# Tuning a minibinder against a bacterial four helix bundle protein

The target is a four helix bundle protein from bacteria.

Target sequence: MEQKKFNLEERLIEFCVLALEAIEELPNTKVGKYFEDQIMRSCSSPALNYGEAQAAESRKDFIHKMKIILKELRETSISFKILSRKGVLNTDKSKATMQEVGELIAIFTKSIETAEKNS

Starting binder: QPSPEPSRLAEAYFALAEEQRSPAIKEWLLEVALEFISDSKRGGDLDDEEREVLRDIYRAAEQALRRLRRARRRRQ

All structures and binding effects described here are computed by a prediction model, and none has been measured in a laboratory.

## The binder's first two helices

What happens when binder Ala12 goes to Asn and Glu35 to Tyr? Ala12 rests against target Phe6 and Ile107, while Glu35 only grazes target Asn118.

Prediction: The pair sharply diminishes binding, and no reliable complex emerges. Asn may be too large and polar for this greasy spot, though Tyr35 could also be responsible. The starting design remains the template, the best design so far, on which each step builds.

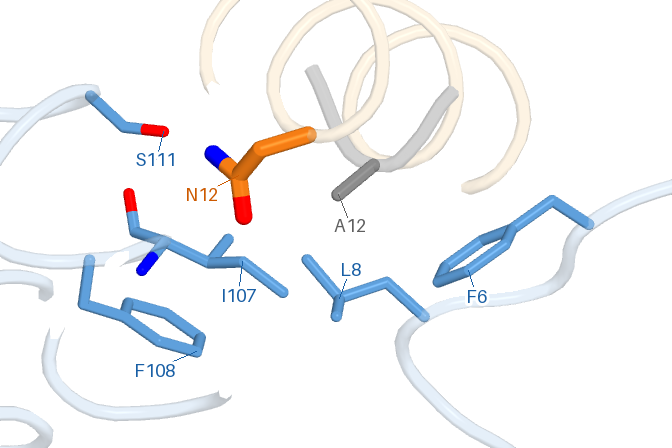
Ala12 to Asn, overlaid on the template's pose near target Phe6 and Ile107, with the old side chain gray, the new one orange and target residues blue. Each close-up shows one of several predicted models, with close polar atoms joined by dashes; only those that persist from model to model count as bonds in the text.

How do Arg21 to Ala and Trp28 to Phe fare? Arg21 shares a backbone hydrogen bond with target Gln54. Trp28 lies against target Arg59, Phe62, Ile63, Ala115 and Ser119 and hydrogen bonds to the Asn118 backbone.

Prediction: This step is computed to be strongly unfavorable, with no dependable placement. Phe is smaller than Trp and lacks its ring NH, a plausible cost.

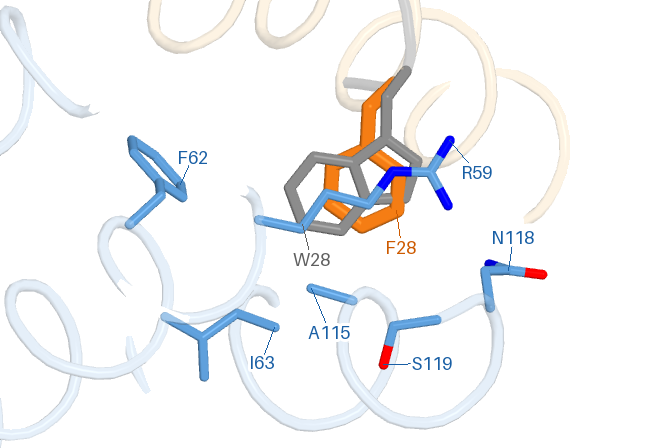
Trp28 to Phe among target Arg59, Phe62, Ile63 and Asn118.

What about Tyr13 to Glu with Glu19 to Leu? Tyr13 hydrogen bonds to the backbone of target Ser111. Glu19 bonds to target Tyr50 and the backbone of Leu8 and Glu9.

Prediction: Modelled binding falls steeply, leaving the docking uncertain. Leu cannot make Glu19's side-chain hydrogen bonds, and the new charge at position 13 may add to the damage.

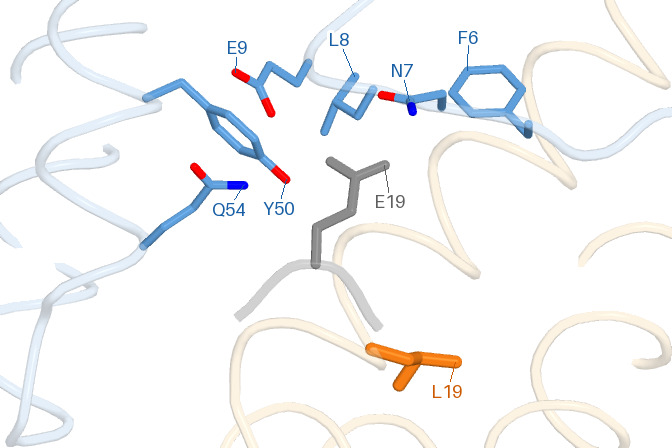
Glu19 to Leu, overlaid on the template's pose beside target Leu8, Glu9 and Tyr50.

What follows from Leu9 to Lys, Glu11 to Lys and Ile25 to Met? Leu9 touches target Ile107, Glu11 touches target Phe6, and Ile25 sits against target Glu57, Ser58, Arg59 and Phe62.

Prediction: The trio is computed to be highly unfavorable and yields no trustworthy complex. One suspect is the charge placed beside hydrophobic target Ile107.

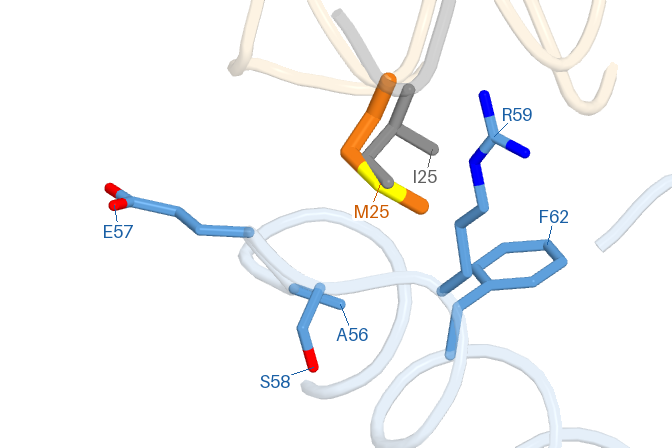
Ile25 to Met near target Glu57, Arg59 and Phe62.

What do Leu9 to Met and Val32 to Leu do? Leu9 meets target Ile107, and Val32 meets target Thr114 and Asn118.

Prediction: Computed binding is essentially unchanged, so the template stays. Met9 additionally reaches target Lys110 and Leu32 reaches Ala115, while binder Pro4 loses target Glu103. Both sites seem to tolerate another hydrophobic residue.

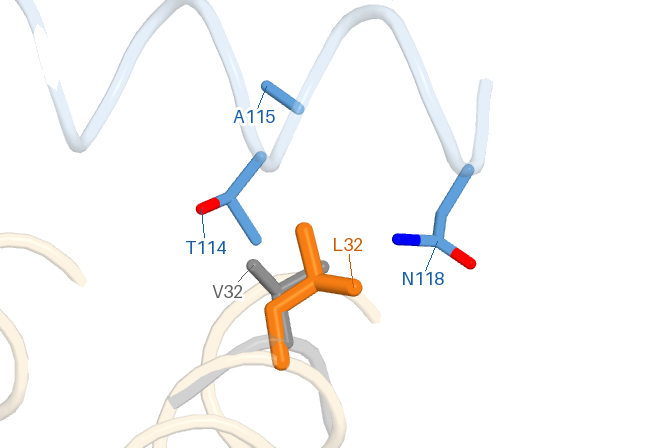
Val32 to Leu beside target Thr114, Ala115 and Asn118.

## Around target Tyr50, Gln54 and Phe62

Where do Glu11 to Leu and Glu19 to Asp lead? Glu11 leans on target Phe6, and Glu19 links target Tyr50, Leu8, Glu9 and Gln54 through hydrogen bonds.

Prediction: These changes diminish binding. Leu11 still touches target Phe6, but Asp19 retains only the hydrogen bond to Tyr50. One carbon shorter than Glu, it probably cannot reach the target backbone.

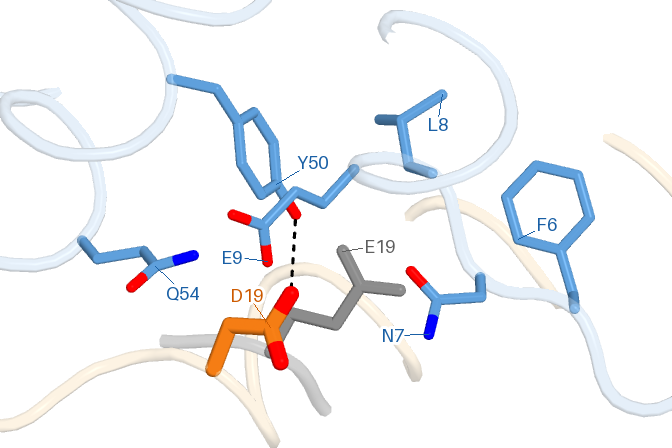
Glu19 to Asp near target Leu8, Glu9, Tyr50 and Gln54.

How does Gln20 to Ile combine with Trp28 to Phe? Gln20 contacts target Gln54 and Phe62, while Trp28 spans target Arg59, Phe62, Ile63 and Ala115.

Prediction: The combination is computed to be very unfavorable, and the binder's position is unresolved. Phe28 recurs with a different partner, raising suspicion without isolating its effect.

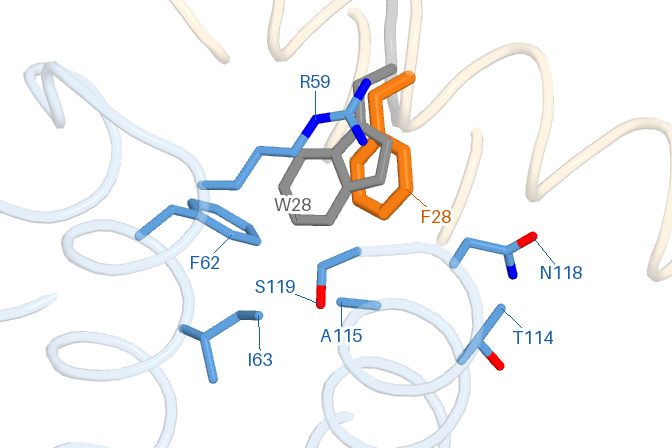
Trp28 to Phe with target Arg59, Phe62, Ile63 and Ala115.

What comes of Leu29 to Glu, Glu35 to Val and Glu52 to Leu? Leu29 presses on target Phe62, Glu35 skims target Asn118, and Glu52, in the binder's third helix, has no lasting target contact.

Prediction: The set diminishes binding. Each new residue keeps its predecessor's contact pattern, but binder Val32 loses target Asn118. A carboxylate is likely a poor neighbor for the ring of target Phe62.

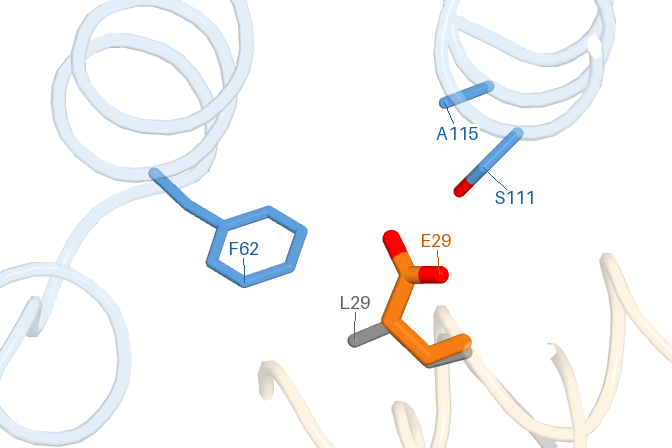
Leu29 to Glu near target Phe62, Ser111 and Ala115.

And Glu19 to Leu with Gln20 to Tyr? Glu19 bonds to target Tyr50, Leu8 and Glu9, and Gln20 touches target Gln54 and Phe62.

Prediction: Expected binding drops heavily, with no credible arrangement of the chains. As with the earlier Leu19 and Asp19 variants, lost hydrogen bonds offer an explanation, although Tyr20 may contribute.

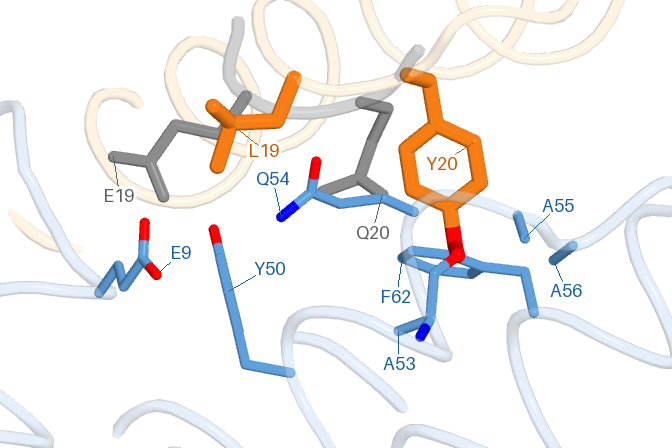
Glu19 to Leu and Gln20 to Tyr near target Tyr50, Gln54 and Phe62.

What is the effect of Ala15 to Leu and Arg21 to Gln? Ala15 touches target Phe6, and Arg21 pairs its backbone with that of target Gln54.

Prediction: The step is computed to be unfavorable. Leu15 only brushes target Lys5, Phe6 and Asn7, while Gln21 keeps the backbone bond and adds target Ala55. These contacts do not clearly explain the decline.

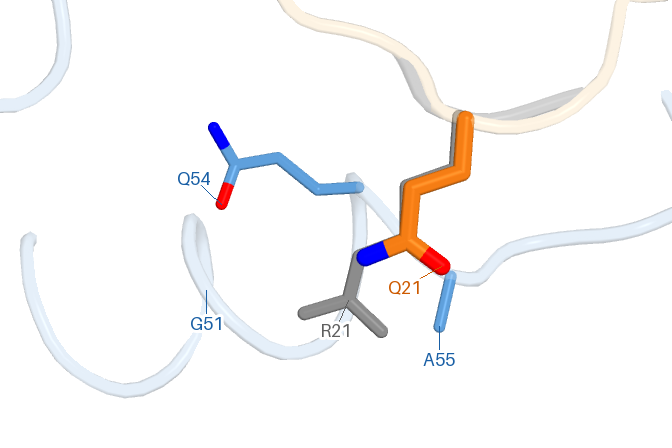
Arg21 to Gln beside target Gln54 and Ala55.

## Along the target's C-terminal helix

How does the binder respond to Leu9 to Ile and Val32 to Ala? Leu9 contacts target Ile107, and Val32 contacts target Thr114 and Asn118.

Prediction: The pair boosts binding and becomes the template. Ile9 touches target Ile107 and Lys110, Ala32 keeps only Thr114, and binder Trp28 now lies against Asn118. Branched Ile may fit more snugly, since Met9 also reaches Lys110 without a gain, but credit cannot be divided.

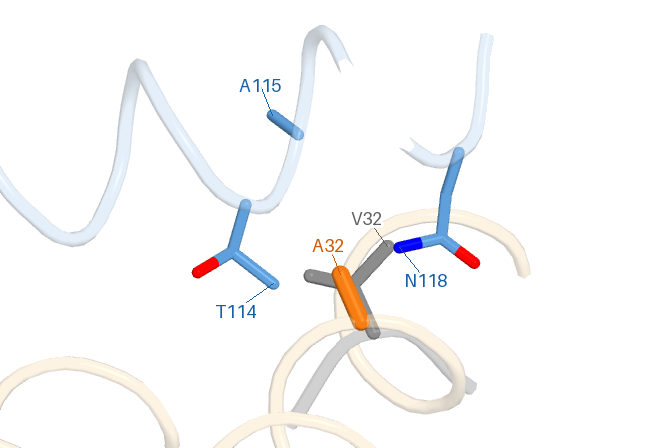
Val32 to Ala near target Thr114, Ala115 and Asn118.

What happens with Arg21 to Leu and Leu29 to Phe? Arg21 sits against target Gln54, and Leu29 against target Phe62.

Prediction: Together they greatly diminish binding. With no convincing complex to inspect, the cause remains open.

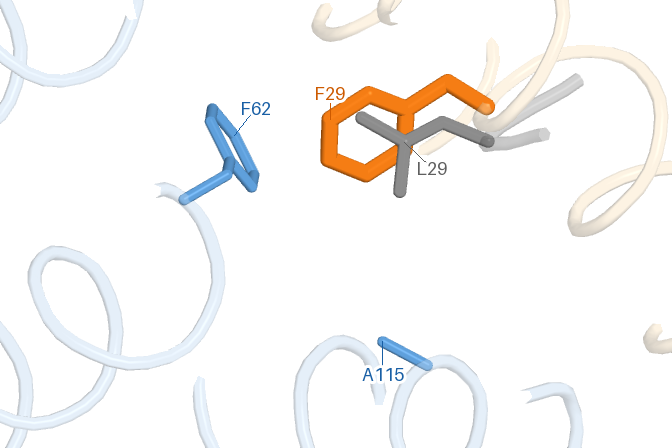
Leu29 to Phe beside target Phe62 and Ala115.

What about Ala15 to Leu, Arg21 to Lys and Trp28 to Phe? Ala15 meets target Phe6 and Arg21 meets target Gln54. Trp28 fills the space around target Phe62 and now bonds to the Ala115 backbone.

Prediction: Again the computed result is strongly unfavorable, without a settled binding mode. Every Phe28 variant behaves this way, suggesting the full indole ring matters.

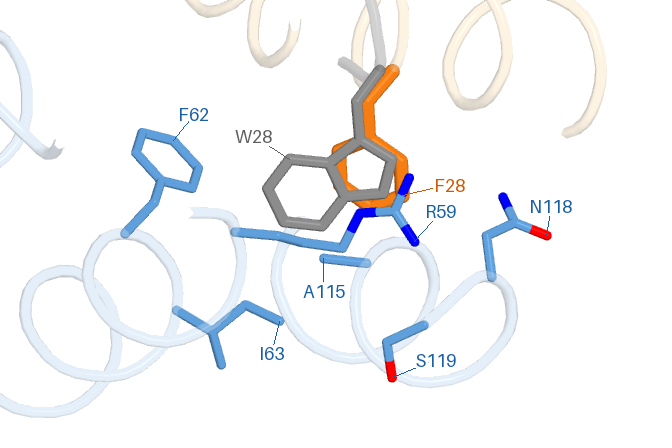
Trp28 to Phe surrounded by target Arg59, Phe62, Ala115 and Asn118.

Where do Tyr13 to Met and Ala32 to Val take the design? Tyr13 touches target Ser111 and Thr114 and bonds to the backbone of Ser111 and Ala115. Ala32 touches only target Thr114.

Prediction: Binding gets a boost, and both changes enter the template. Met13 rests on target Ser111, the restored Val32 covers Thr114, Ala115 and Asn118, and binder Trp28 gains a hydrogen bond to Asn118. Tyr's hydrogen bonds appear dispensable, perhaps because flexible Met lets the helices settle together.

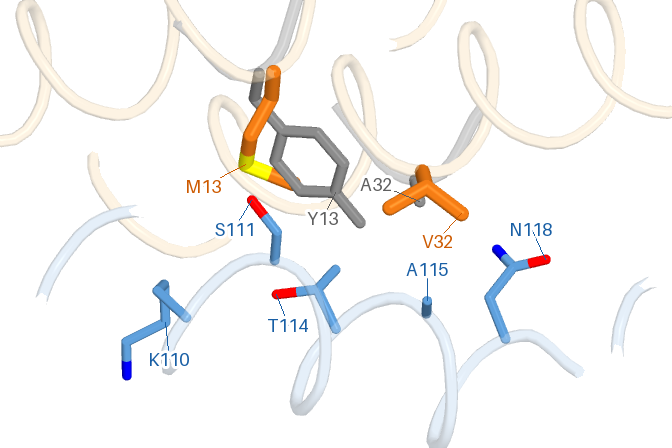
Tyr13 to Met and Ala32 to Val along target Ser111, Thr114, Ala115 and Asn118.

What do Pro4 to Met and Ala15 to Leu bring? Pro4 lies on target Glu103 and Ala106, and Ala15 on target Phe6.

Prediction: The computed effect is about neutral, and neither change is kept. Met4 adds target Ile107 and Leu15 shifts to Asn7, while binder Glu11 and Ala12 lose target Phe6. Gains and losses may cancel.

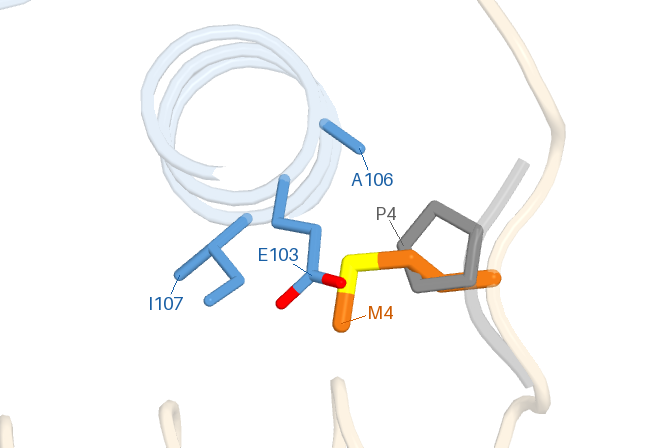
Pro4 to Met near target Glu103, Ala106 and Ile107.

## The hydrophobic center and its rim

How do Ile9 to Ser, Leu16 to Ile and Leu29 to Glu fare? In this template, Ile9 touches target Lys110, Leu16 nestles among target Leu8, Tyr50, Phe62 and Met66, and Leu29 meets target Phe62.

Prediction: The step severely diminishes binding, and no pose can be trusted. Ser9 and Glu29 both replace hydrophobic contacts with polar groups, a likely cause.

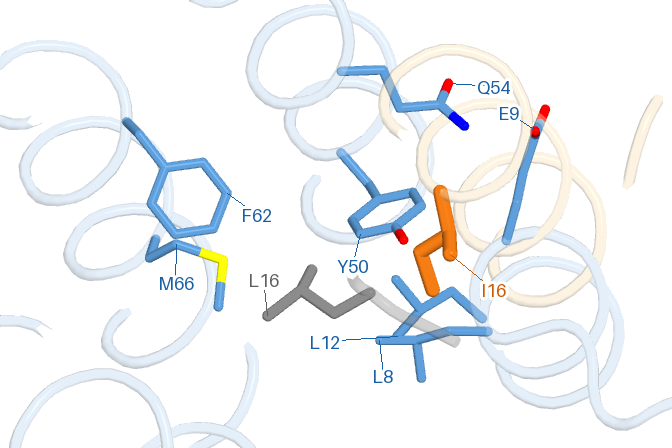
Leu16 to Ile, overlaid on the template's pose among target Leu8, Tyr50, Phe62 and Met66.

What results from Arg8 to Asn and Trp28 to Asp? Arg8 forms a salt bridge with target Glu103. Trp28 covers target Arg59, Phe62, Ile63 and Ala115 and bonds to Asn118.

Prediction: This pair is computed to be strongly unfavorable. Asn8 makes no consistent contact, and Asp28 has only a salt bridge to target Arg59. That charge pair apparently cannot repay the lost aromatic surface and the lost bridge to target Glu103.

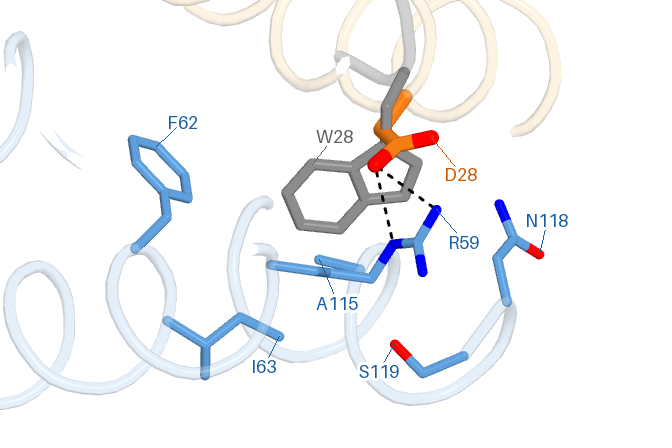
Trp28 to Asp near target Arg59, Phe62, Ile63 and Asn118.

What about Leu16 to Ile, Arg21 to Phe and Leu29 to Phe? Leu16 contacts target Leu8, Tyr50, Phe62 and Met66, Arg21 contacts target Gln54 and Ala55, and Leu29 contacts target Phe62.

Prediction: The three boost binding and are carried forward. Ile16 gives up target Met66, Phe21 preserves the backbone bond to Gln54, and Phe29 bridges Phe62 and Ser111. Binder Ile9 and Ile25 regain target Ile107 and Phe62, respectively. Ile16 and Phe29 each appeared in a poor variant, so context seems decisive; perhaps Ile16 makes room for the ring.

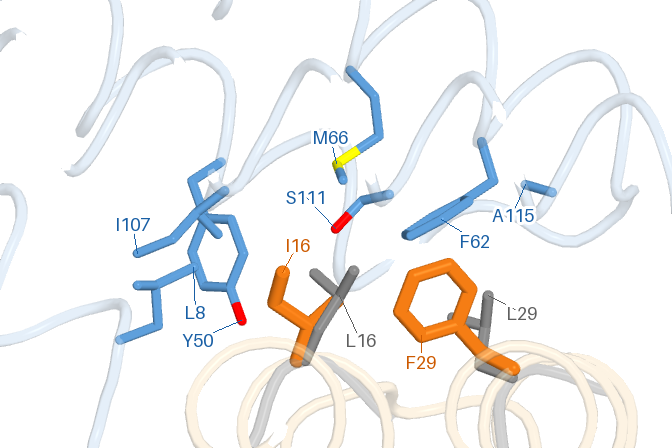
Leu16 to Ile and Leu29 to Phe around target Leu8, Tyr50, Phe62 and Ser111.

## What the target wants

That design is the overall best, predicted to bind far better than the start. It carries Leu9 to Ile, Tyr13 to Met, Leu16 to Ile, Arg21 to Phe and Leu29 to Phe.

Final binder: QPSPEPSRIAEAMFAIAEEQFSPAIKEWFLEVALEFISDSKRGGDLDDEEREVLRDIYRAAEQALRRLRRARRRRQ

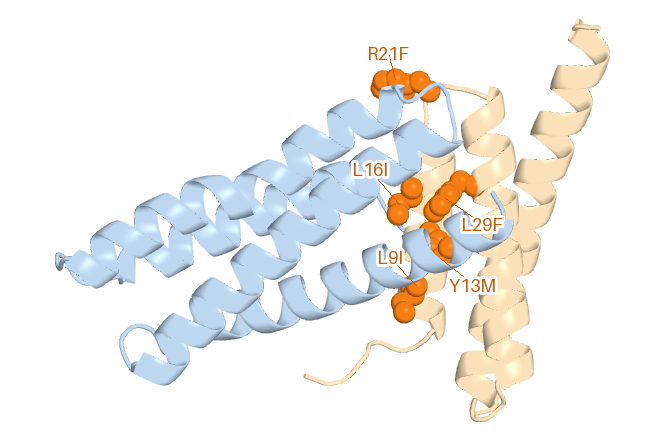
The whole final complex, with the target pale blue, the binder pale orange and side chains that differ from the start as orange spheres.

The predictions favor a hydrophobic face built around target Phe62, using binder Ile16, Ile25, Trp28 and Phe29. Along the target's C-terminal helix, they favor modest nonpolar side chains: Ile9, Ala12, Met13 and Val32. Binder Glu19 appears to need both its length and its carboxylate to reach target Tyr50 and the nearby backbone. At the rim, the best design pairs the Phe21 backbone with target Gln54 and forms salt bridges from binder Arg8 to target Glu103 and from binder Asp39 to target Lys117.

The predictions argue against replacing binder Trp28 or Glu19, putting polar side chains at positions 9, 12 or 29, or putting an acid at 13. Because every step combines changes, these preferences are inferences, firmest where a pattern repeats.